A binding site that mixes charged and nonpolar groups poses a problem of compensation. Every charge that an antibody buries gives up its water and needs a partner in return, while every hydrocarbon surface needs a close fit. The site considered here, on a kinesin light chain from Bdelloidea, presented glutamates, lysines, amides and hydrophobic side chains across its helices and an adjoining loop. The binder was an antibody Fv. All structures were modeled, and every effect on binding should be read as a prediction drawn from them, not a measurement.

Target sequence: MGDDSKALEFYQKALKIDEISQPSTHPDLATSYNNIGDVYNSMGDYSKALEFHQKALKIRENALPPNHHDFAQSYNNIGMVYSGKGDYSKALSFLEKALVIFQKSLAPNHLHIKMVTNSIDDVKKKM

Starting Fv: VH: QVQLQESGPELVKPGASVKISCKASGYDITESDISWVKQSNGKSLEWIGIIDIDTGKTNYNQKFKGKATLTVDQASSTAYMQLNSLTSEDSAVYYCVRKDILDGFKLYWGQGTTLTVSS VL: DIVLTQSPSSIYASLGERVTLTCKASQDINYRLNWFQQKPGKSPKTLIYRAESLADGVPSRFSGGGSGQDYSLTISSLEFEDIGIYYCLQDYNDQWTFGGGTRLEIK

Co-folded model of the target and the binder:
């Protein structure tokens, strides 16, 4: 609880600096929004978590091709938000989207493919 | 599953205003942007504008600045487009289009609202 | 404004034929190209989003492709229900523009 609040304060300060010093389409802004979304998810504020993941996705949409691994990162994190909400059907849908993108962009034994596959298995057990 | 329901057809006099609604069901309207499109004579398609639900920021086609005003009511999950100073050239079918930000920016079309401007 | 040039304007093809439509953008739109179908008197139906992704409920005979400025829609084997008008739509930077449409008819 206190660690989440300190993490959120830290990322919000970093975000303000990035917003002043970076163009609105800069990849660092997408990373900052994604990190803030992850903190809101760990705090159980799923509405805020999804809001910030939307902000990250809008930056990535215009800057990156559709099979870029940063989209897989976004979908993985959105899937984890839905898992936190108990919406395991949506969680599975997003985690599988992430897996497809990682499989197109990474070697088959890559750590990210293994991690997403484990998350998919965990969600399936909860279903 | 996800539905966009636009308000019904409108018959109005020149010089009047109309407010067309687009009600979302099956999703939180804040997960999407709402765009509006005019189709004249069943062929000619024109983008009117888009509203970012999270920030309230609007972006209009310059041709429609002053003609159209886009708003949203989050409490009722309804987006609105107001058209002012109507003329016969405004007679068209108007679509709301949901852009699903979280799911690949997929576009979902409303059923359309027919507007007829005549004396 | 980003201009979309859609070709051909009309296609007359036989059942079972492979059909390809093209959409050329006046600048790089980074895969922000959508295809939709409109049948007479009906609302548009999205077929393809983000250049190549198939929308829900769309038959697998439809596919999209391309990058940069050059995009295409392919129907691998034409069926009678595919008659209608096909449009491309770009939504890059939330400044939407449309192609002129391609009318598809059966011989």
């Amino acid at each position: 609880m206190g660690d989440d609040s300190k993490a959120l304060e830290f990322y919000q300060k970093a975000l303000k600096i990035d917003e002043i010093s970076q163009p609105s389409t800069h990849p660092d802004l997408a990373t900052s929004y994604n990190n803030i979304g992850d903190v809101y998810n760990s705090m159980g504020d799923y509405s805020k978590a999804l809001e910030f993941h939307q902000k990250a996705l809008k930056i990535r949409e215009n800057a990156l091709p559709p099979n870029h691994h940063d989209f897989a990162q976004s979908y993985n994190n959105i899937g984890m938000v839905y898992s936190g909400k108990g919406d395991y059907s949506k969680a599975l849908s997003f985690l599988e989207k992430a897996l497809v993108i990682f499989q197109k962009s990474l070697a088959p034994n890559h750590l990210h493919i293994k991690m997403v596959t484990n998350s998919i298995d965990d969600v399936k057990k909860k279903m | 599953q996800v539905q966009l329901q636009e308000s019904g057809p409108e018959l109005v006099k020149p010089g009047a205003s109309v407010k067309i609604s687009c009600k979302a069901s099956g999703y939180d309207i804040t997960e999407s942007d709402i765009s509006w499109v005019k189709q004249s004579n069943g062929k000619s398609l024109e983008w009117i504008g888009i509203i970012d639900i999270d920030t309230g920021k609007t972006n209009y086609n310059q041709k429609f600045k002053g003609k159209a005003t886009l708003t949203v009511d989050q409490a009722s999950s309804t987006a609105y487009m107001q058209l002012n100073s109507l003329t016969s050239e405004d007679s068209a079918v108007y679509y709301c289009v949901r852009k699903d930000i979280l799911d690949g920016f997929k576009l979902y079309w409303g059923q359309g609202t027919t507007l007829t401007v005549s004396s | 404004d980003i201009v979309l040039t859609q070709s051909p304007s009309s296609i007359y093809a036989s059942l079972g034929e492979r059909v390809t439509l093209t959409c050329k953008a006046s600048q790089d739109i980074n895969y922000r190209l959508n295809w939709f179908q409109q049948k007479p008197g009906k609302s548009p139906k999205t077929l393809i989003y983000r250049a190549e992704s198939l929308a829900d409920g769309v038959p697998s005979r439809f596919s999209g492709g391309g990058s940069g400025q050059d995009y295409s829609l392919t129907i691998s084997s034409l069926e009678f229900e595919d008659i209608g008008i096909y449009y491309c739509l770009q939504d890059y930077n939330d400044q939407w523009t449309f192609g002129g449409g391609t009318r598809l008819e059966i011989k």

The prefixes H: and L: denote the antibody's heavy and light chains, and residues without a prefix belong to the target. Numbering runs sequentially along each chain and follows no antibody convention. Each trial was built on, and compared with, the best design up to that point, called the parent sequence.

In the starting model, H:D33 and H:D52 formed salt bridges with K58, H:D103 paired with K97, and H:K99 and L:R32 both paired with E61. The CDR-H3 residues H:I101, H:L102 and H:F105 lay against the helices, while the light chain covered the stretch from E61 to P66.

Trial 1 made the replacement H:S32M in CDR-H1, which left the predicted stability of the complex about the same. Serine had only grazed Q54, and methionine found no lasting contact with the target. Elsewhere, L:D94 came near the like charge of E61. The added nonpolar length apparently had nothing to rest on, and serine was retained.

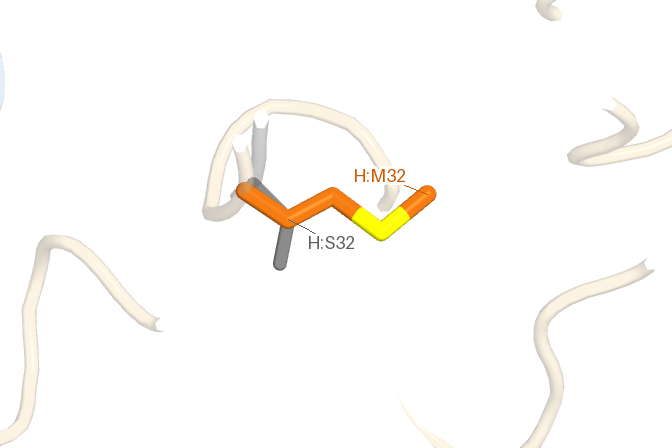
The H:S32M replacement, with the old side chain in gray and the new one in orange; target residues, blue in the close-ups, are too distant to appear here. Dashes in these pictures mark polar contacts in a single prediction; the text goes by what most predictions agree on, which may be fewer bonds.

In trial 2, H:D103L in CDR-H3 was far inferior by the score. The aspartate had formed a salt bridge with K97, an interaction that leucine cannot make. Loss of that pairing is a plausible cause, but the variant could not be placed on the target with confidence, so its contacts were unknown. The parent sequence stood.

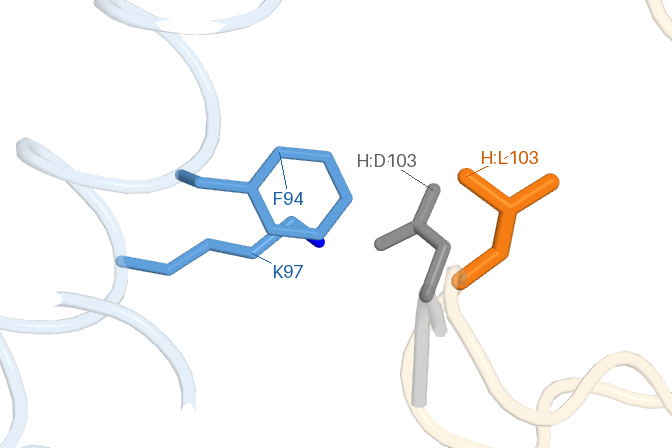
The H:D103L replacement, shown with F94 and K97.

Trial 3, L:N30Y in CDR-L1, was predicted to destabilize the complex. Asparagine had hydrogen-bonded to the backbone of N62 and L64, a task well suited to a short amide. No dependable binding geometry emerged for the tyrosine variant, whose ring may have been too large to approach the main chain in the same way. It was set aside.

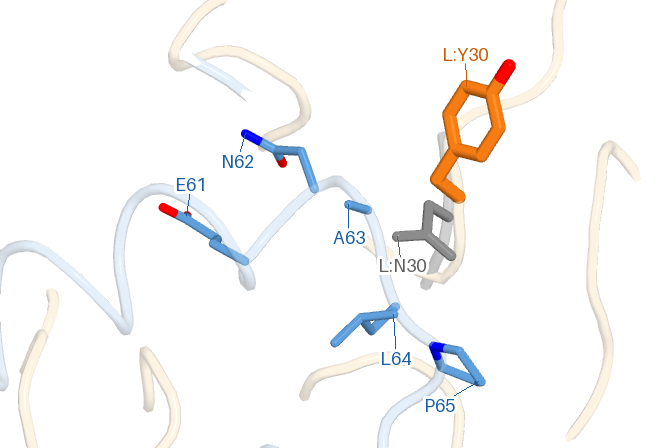
The L:N30Y replacement beside the target segment from E61 to P65.

Trial 4 introduced H:D54E in CDR-H2 and was about level with the parent sequence by the score. Aspartate had scarcely reached E51. The longer glutamate packed against it but also brought two negative charges close together, so the added contact and the repulsion may have canceled. Aspartate remained.

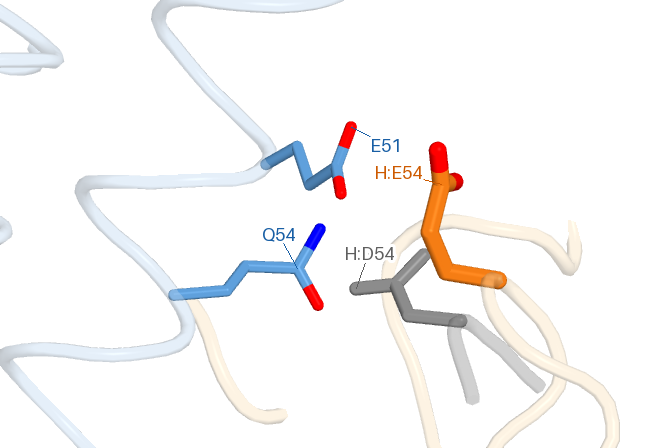
The H:D54E replacement, shown with E51 and Q54.

With L:Y92L in CDR-L3, trial 5 produced no appreciable change in predicted stability. The tyrosine ring had rested on N62, whereas leucine made only marginal contact there. That packing therefore seemed to contribute little, although leucine offered no advantage and was not adopted.

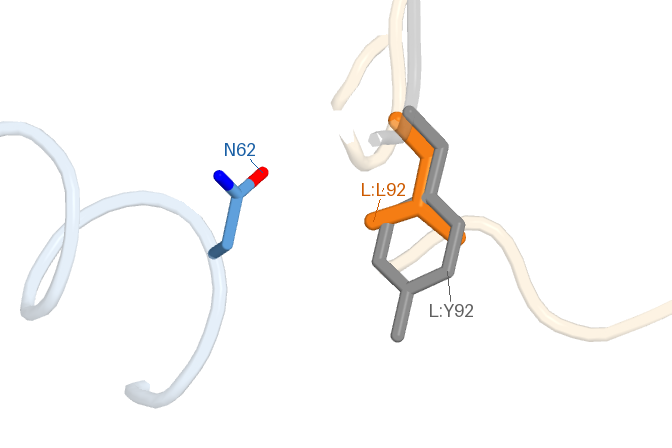
The L:Y92L replacement next to N62.

Trial 6 combined H:G104K in CDR-H3 with L:D91K in CDR-L3, and the pair was predicted to destabilize the complex severely. The glycine had lightly brushed Y75, and the aspartate had sat near the like charge of E61. Reversing that charge might seem attractive, but H:K99 and L:R32 already served E61, and a lysine in place of glycine demands much more room. The variant had no trustworthy bound model, and neither replacement could be blamed individually. Both were discarded.

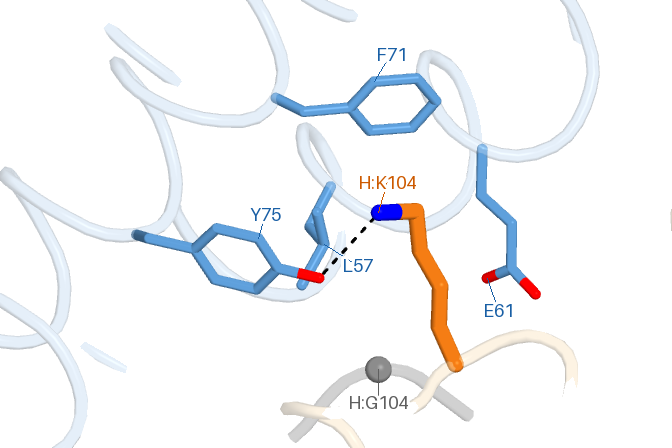
The H:G104K replacement, shown with L57, E61, F71 and Y75.

The replacement in trial 7, L:N93L in CDR-L3, was superior by the score. Asparagine had made a hydrogen bond to N62; leucine made one through the backbone and also packed against that residue. The neighborhood shifted as well: L:N30 gained packing on N62, L:R50 formed a salt bridge with E61 while H:K99 lost its own, and L:D91 no longer lay close to E61. The benefit may have come from covering N62 without giving up hydrogen bonding, from the rearranged charges, or from both. This variant became the parent sequence.

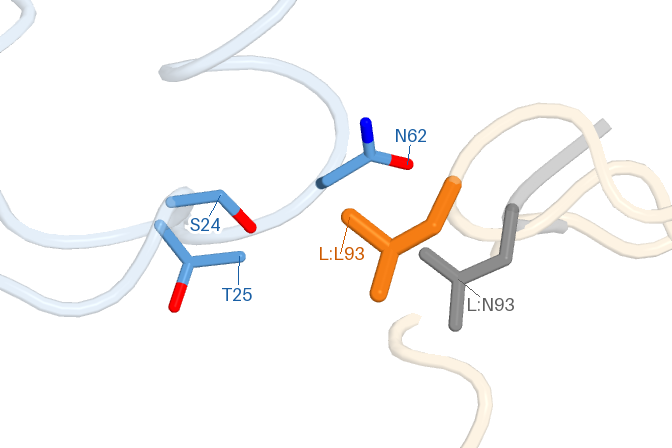
The L:N93L replacement, shown with S24, T25 and N62.

Trial 8 tested H:D54L, which was predicted to stabilize the complex. In the current parent sequence, the aspartate lay against E51, with the two negative charges close together. Leucine kept the packing, removed the repulsion and extended the contact to L50. Since glutamate had brought no gain, this position appeared to prefer an uncharged, nonpolar side chain, which can lie along the methylene groups of E51. The leucine was carried forward.

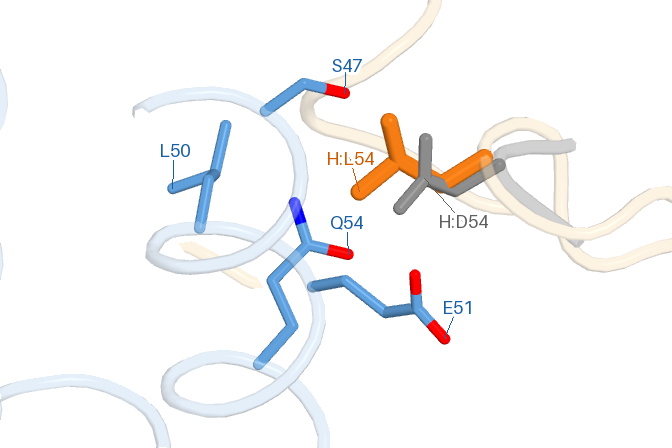
The H:D54L replacement, shown with S47, L50, E51 and Q54.

Trial 9 made two replacements in CDR-H3, H:L102Y and H:F105Y, and together they were superior by the score. H:L102 had packed on Q54 and F94, with a backbone hydrogen bond to K97. Tyrosine preserved these contacts, extended the packing to L57 and I78, and added a hydrogen bond to Q54 and a backbone hydrogen bond to Y75. H:Y105 still lay on K58 and E61 but lacked the phenylalanine's contact with L57. Elsewhere, H:D28 paired with K90 and H:L54 reached Q54, while L:R32 and L:R50 ceased to pack on E61. A ring with a polar tip seemed well matched to the mixed surface around H:102, but the trial could not divide the credit. Both tyrosines entered the parent sequence.

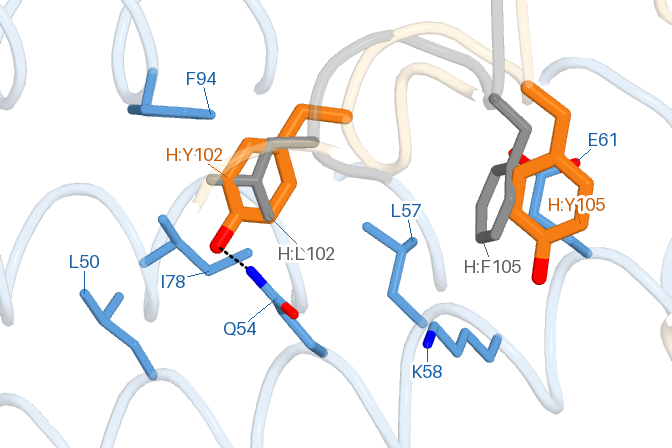
The H:L102Y and H:F105Y replacements, shown with L50, Q54, L57, K58, E61, I78 and F94.

In trial 10, H:Y102L with L:L93D proved far inferior by the score. Leucine at H:102 touched only Y82 and F94, forfeiting the tyrosine's hydrogen bonds and its packing on Q54, L57 and I78. Aspartate at L:93 kept the backbone hydrogen bond to N62 but no longer packed there. The H:D28 salt bridge and the contact of H:L54 with Q54 also disappeared, although L:R32 regained packing on E61. Each chain had lost coverage, so either replacement could have contributed, and neither was kept.

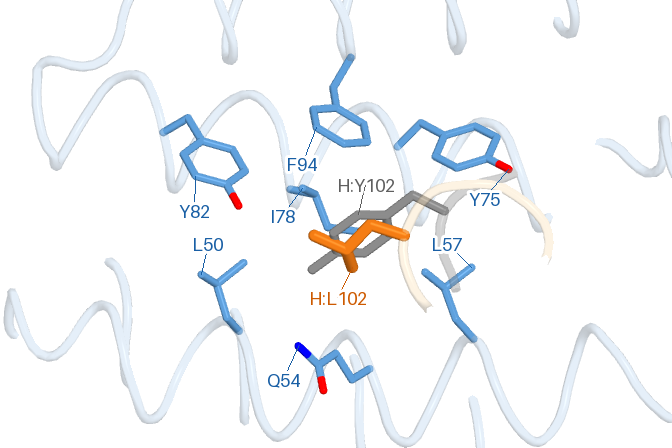
The H:Y102L replacement, shown with L50, Q54, L57, Y75, I78, Y82 and F94.

Trial 11 paired H:D103K with L:Y92N, and a large destabilization was predicted. By this stage H:D103 made only glancing contact with Y75 and K97, while L:Y92 still rested on N62. The variant's position on the target was too uncertain to assign new contacts. A lysine near K97 could have been repelled, and both variants lacking aspartate at H:103 had fared badly, but the accompanying asparagine prevented a firm attribution. The parent sequence was unchanged.

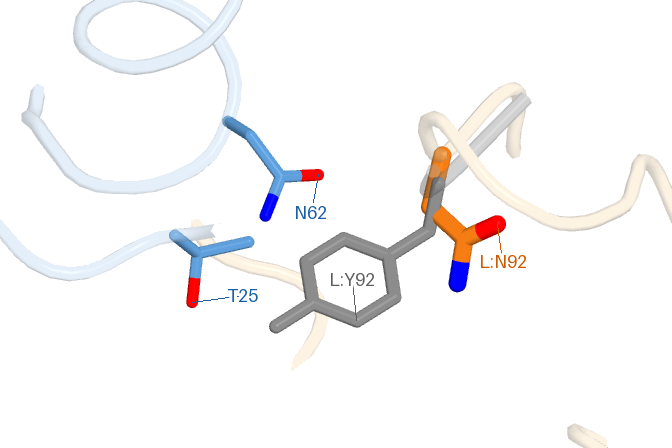
The L:Y92N replacement, shown with T25 and N62.

H:Y102V, made alone in trial 12, was inferior by the score. Valine retained the packing on F94 and the backbone hydrogen bond to K97, but lost the contacts with Q54, L57, Y75 and I78. H:L54 also slipped off Q54, while L:R32 gained packing on N62. This single replacement supported the inference that H:102 benefits from a side chain large enough to span the space between Q54 and F94. Tyrosine stayed.

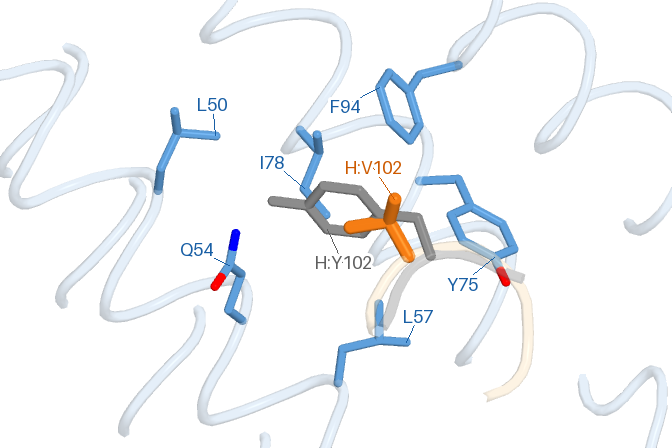
The H:Y102V replacement, shown with L50, Q54, L57, Y75, I78 and F94.

For trial 13, L:N30V and L:R32N were made together in CDR-L1 and were predicted to destabilize the complex greatly. Valine preserved the packing on N62 and A63 but could not reproduce the asparagine's hydrogen bonds to the backbone of E61, N62 and L64. At L:32, a hydrogen bond to the E61 backbone replaced the salt bridge. L:R50 also gave up its salt bridge to E61 and its packing on P66, bonding instead to the backbone of E61 and L64, while L:E52 moved onto P66. These new contacts apparently could not make up for leaving E61 without either arginine as a charge partner and removing the amide at L:30. The pair was rejected.

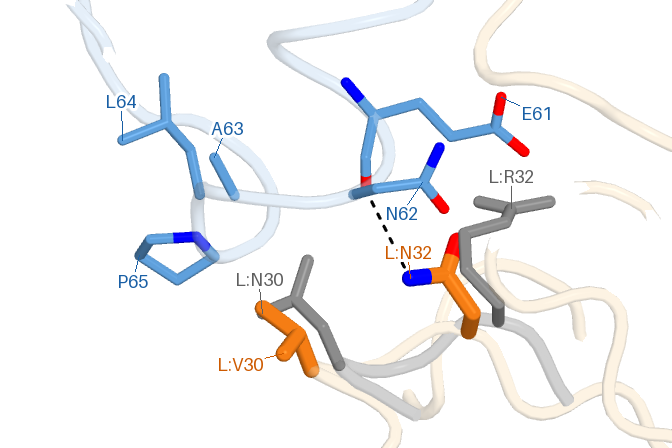
The L:N30V and L:R32N replacements beside the target segment from E61 to P65.

Trial 14 brought together L:Y31K in CDR-L1 and L:Y92H, with a result much inferior by the score. L:Y31 had lain against P65 and P66, as aromatic rings often do with proline, and lysine held no stable contact. Histidine at L:92 continued to pack on N62. L:N30 lost its hydrogen bond to the E61 backbone, and L:R32 gained packing on E61. Because L:92 had earlier tolerated leucine, uncovering the prolines was the likelier cause, though it was not tested alone. Both tyrosines were retained.

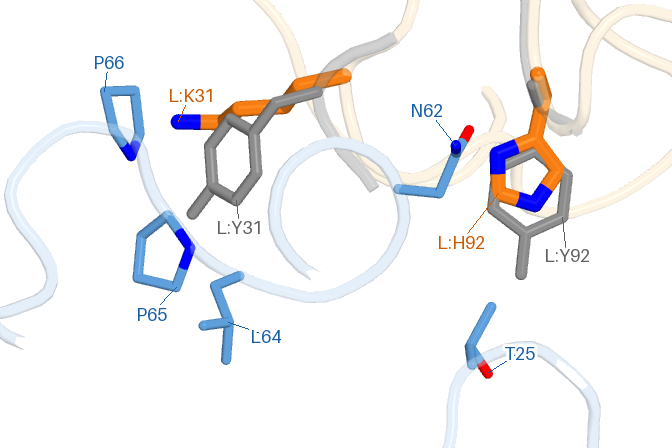
The L:Y92H and L:Y31K replacements, shown with T25, N62, L64, P65 and P66.

In trial 15, H:D33Y in CDR-H1 accompanied L:Y92F, and the prediction was a marked destabilization of the complex. H:D33 had formed a salt bridge with K58, and L:Y92 had packed on N62. Modeling gave no reliable arrangement for the variant. Exchanging a paired carboxylate for a bulky ring seemed more disruptive than removing a hydroxyl at L:92, but the two effects were not separated. Neither replacement was adopted.

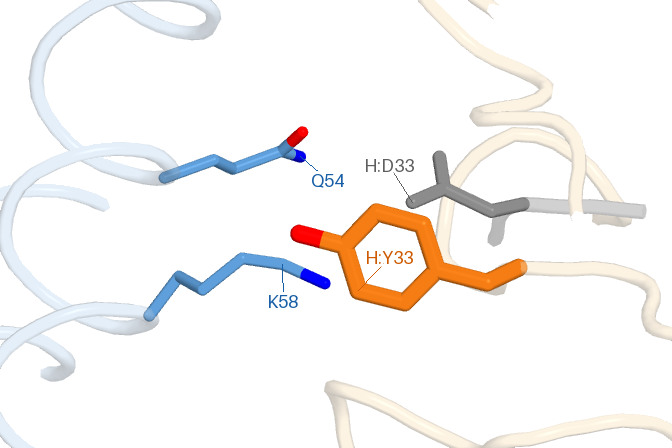
The H:D33Y replacement, shown with Q54 and K58.

The best design overall was the one from trial 9, carrying L:N93L, H:D54L, H:L102Y and H:F105Y. It was far superior to the starting Fv by the score, and its interface was predicted with confidence.

Final Fv: VH: QVQLQESGPELVKPGASVKISCKASGYDITESDISWVKQSNGKSLEWIGIIDILTGKTNYNQKFKGKATLTVDQASSTAYMQLNSLTSEDSAVYYCVRKDIYDGYKLYWGQGTTLTVSS VL: DIVLTQSPSSIYASLGERVTLTCKASQDINYRLNWFQQKPGKSPKTLIYRAESLADGVPSRFSGGGSGQDYSLTISSLEFEDIGIYYCLQDYLDQWTFGGGTRLEIK

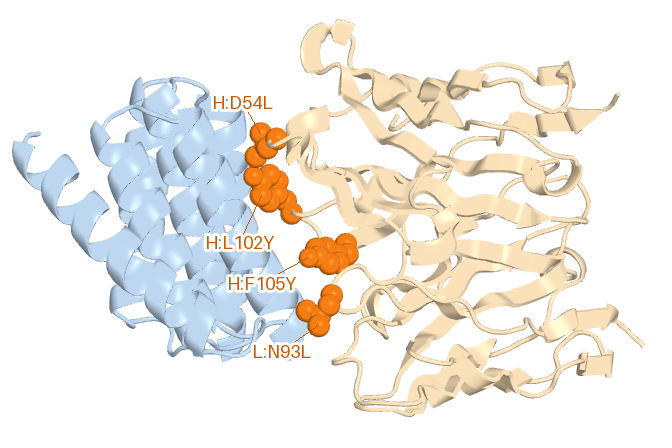
The final complex, with the target in pale blue, the antibody in pale orange and the side chains that differ from the start as orange spheres.

Taken together, the predictions favored a binder that added packing while keeping the target's charges paired. On the heavy chain, they favored tyrosine at H:102, spanning Q54, L57, I78 and F94, and a nonpolar residue over an acid at H:54, beside E51. H:I101 and H:Y105 covered K58, although the value of the hydroxyl at H:105 was never isolated. Acids at H:33 and H:52 paired with K58, and those at H:28 and H:31 with K90. Aspartate also remained the favored residue at H:103, near K97.

On the light chain, the preferred model placed a small amide at L:30 to bond with the target's backbone, an aromatic ring at L:31 over P65 and P66, arginines at L:32 and L:50 for E61, and leucine at L:93 against N62. H:32 and L:92 each tolerated the one replacement tried there alone. The predictions argued against shrinking H:102, putting a bulky ring at L:30 or making H:103 nonpolar. With less certainty, because these changes came in pairs, they also discouraged removing the charged partners of K58 and E61, uncovering the prolines, and crowding lysines into H:103, H:104 or L:91.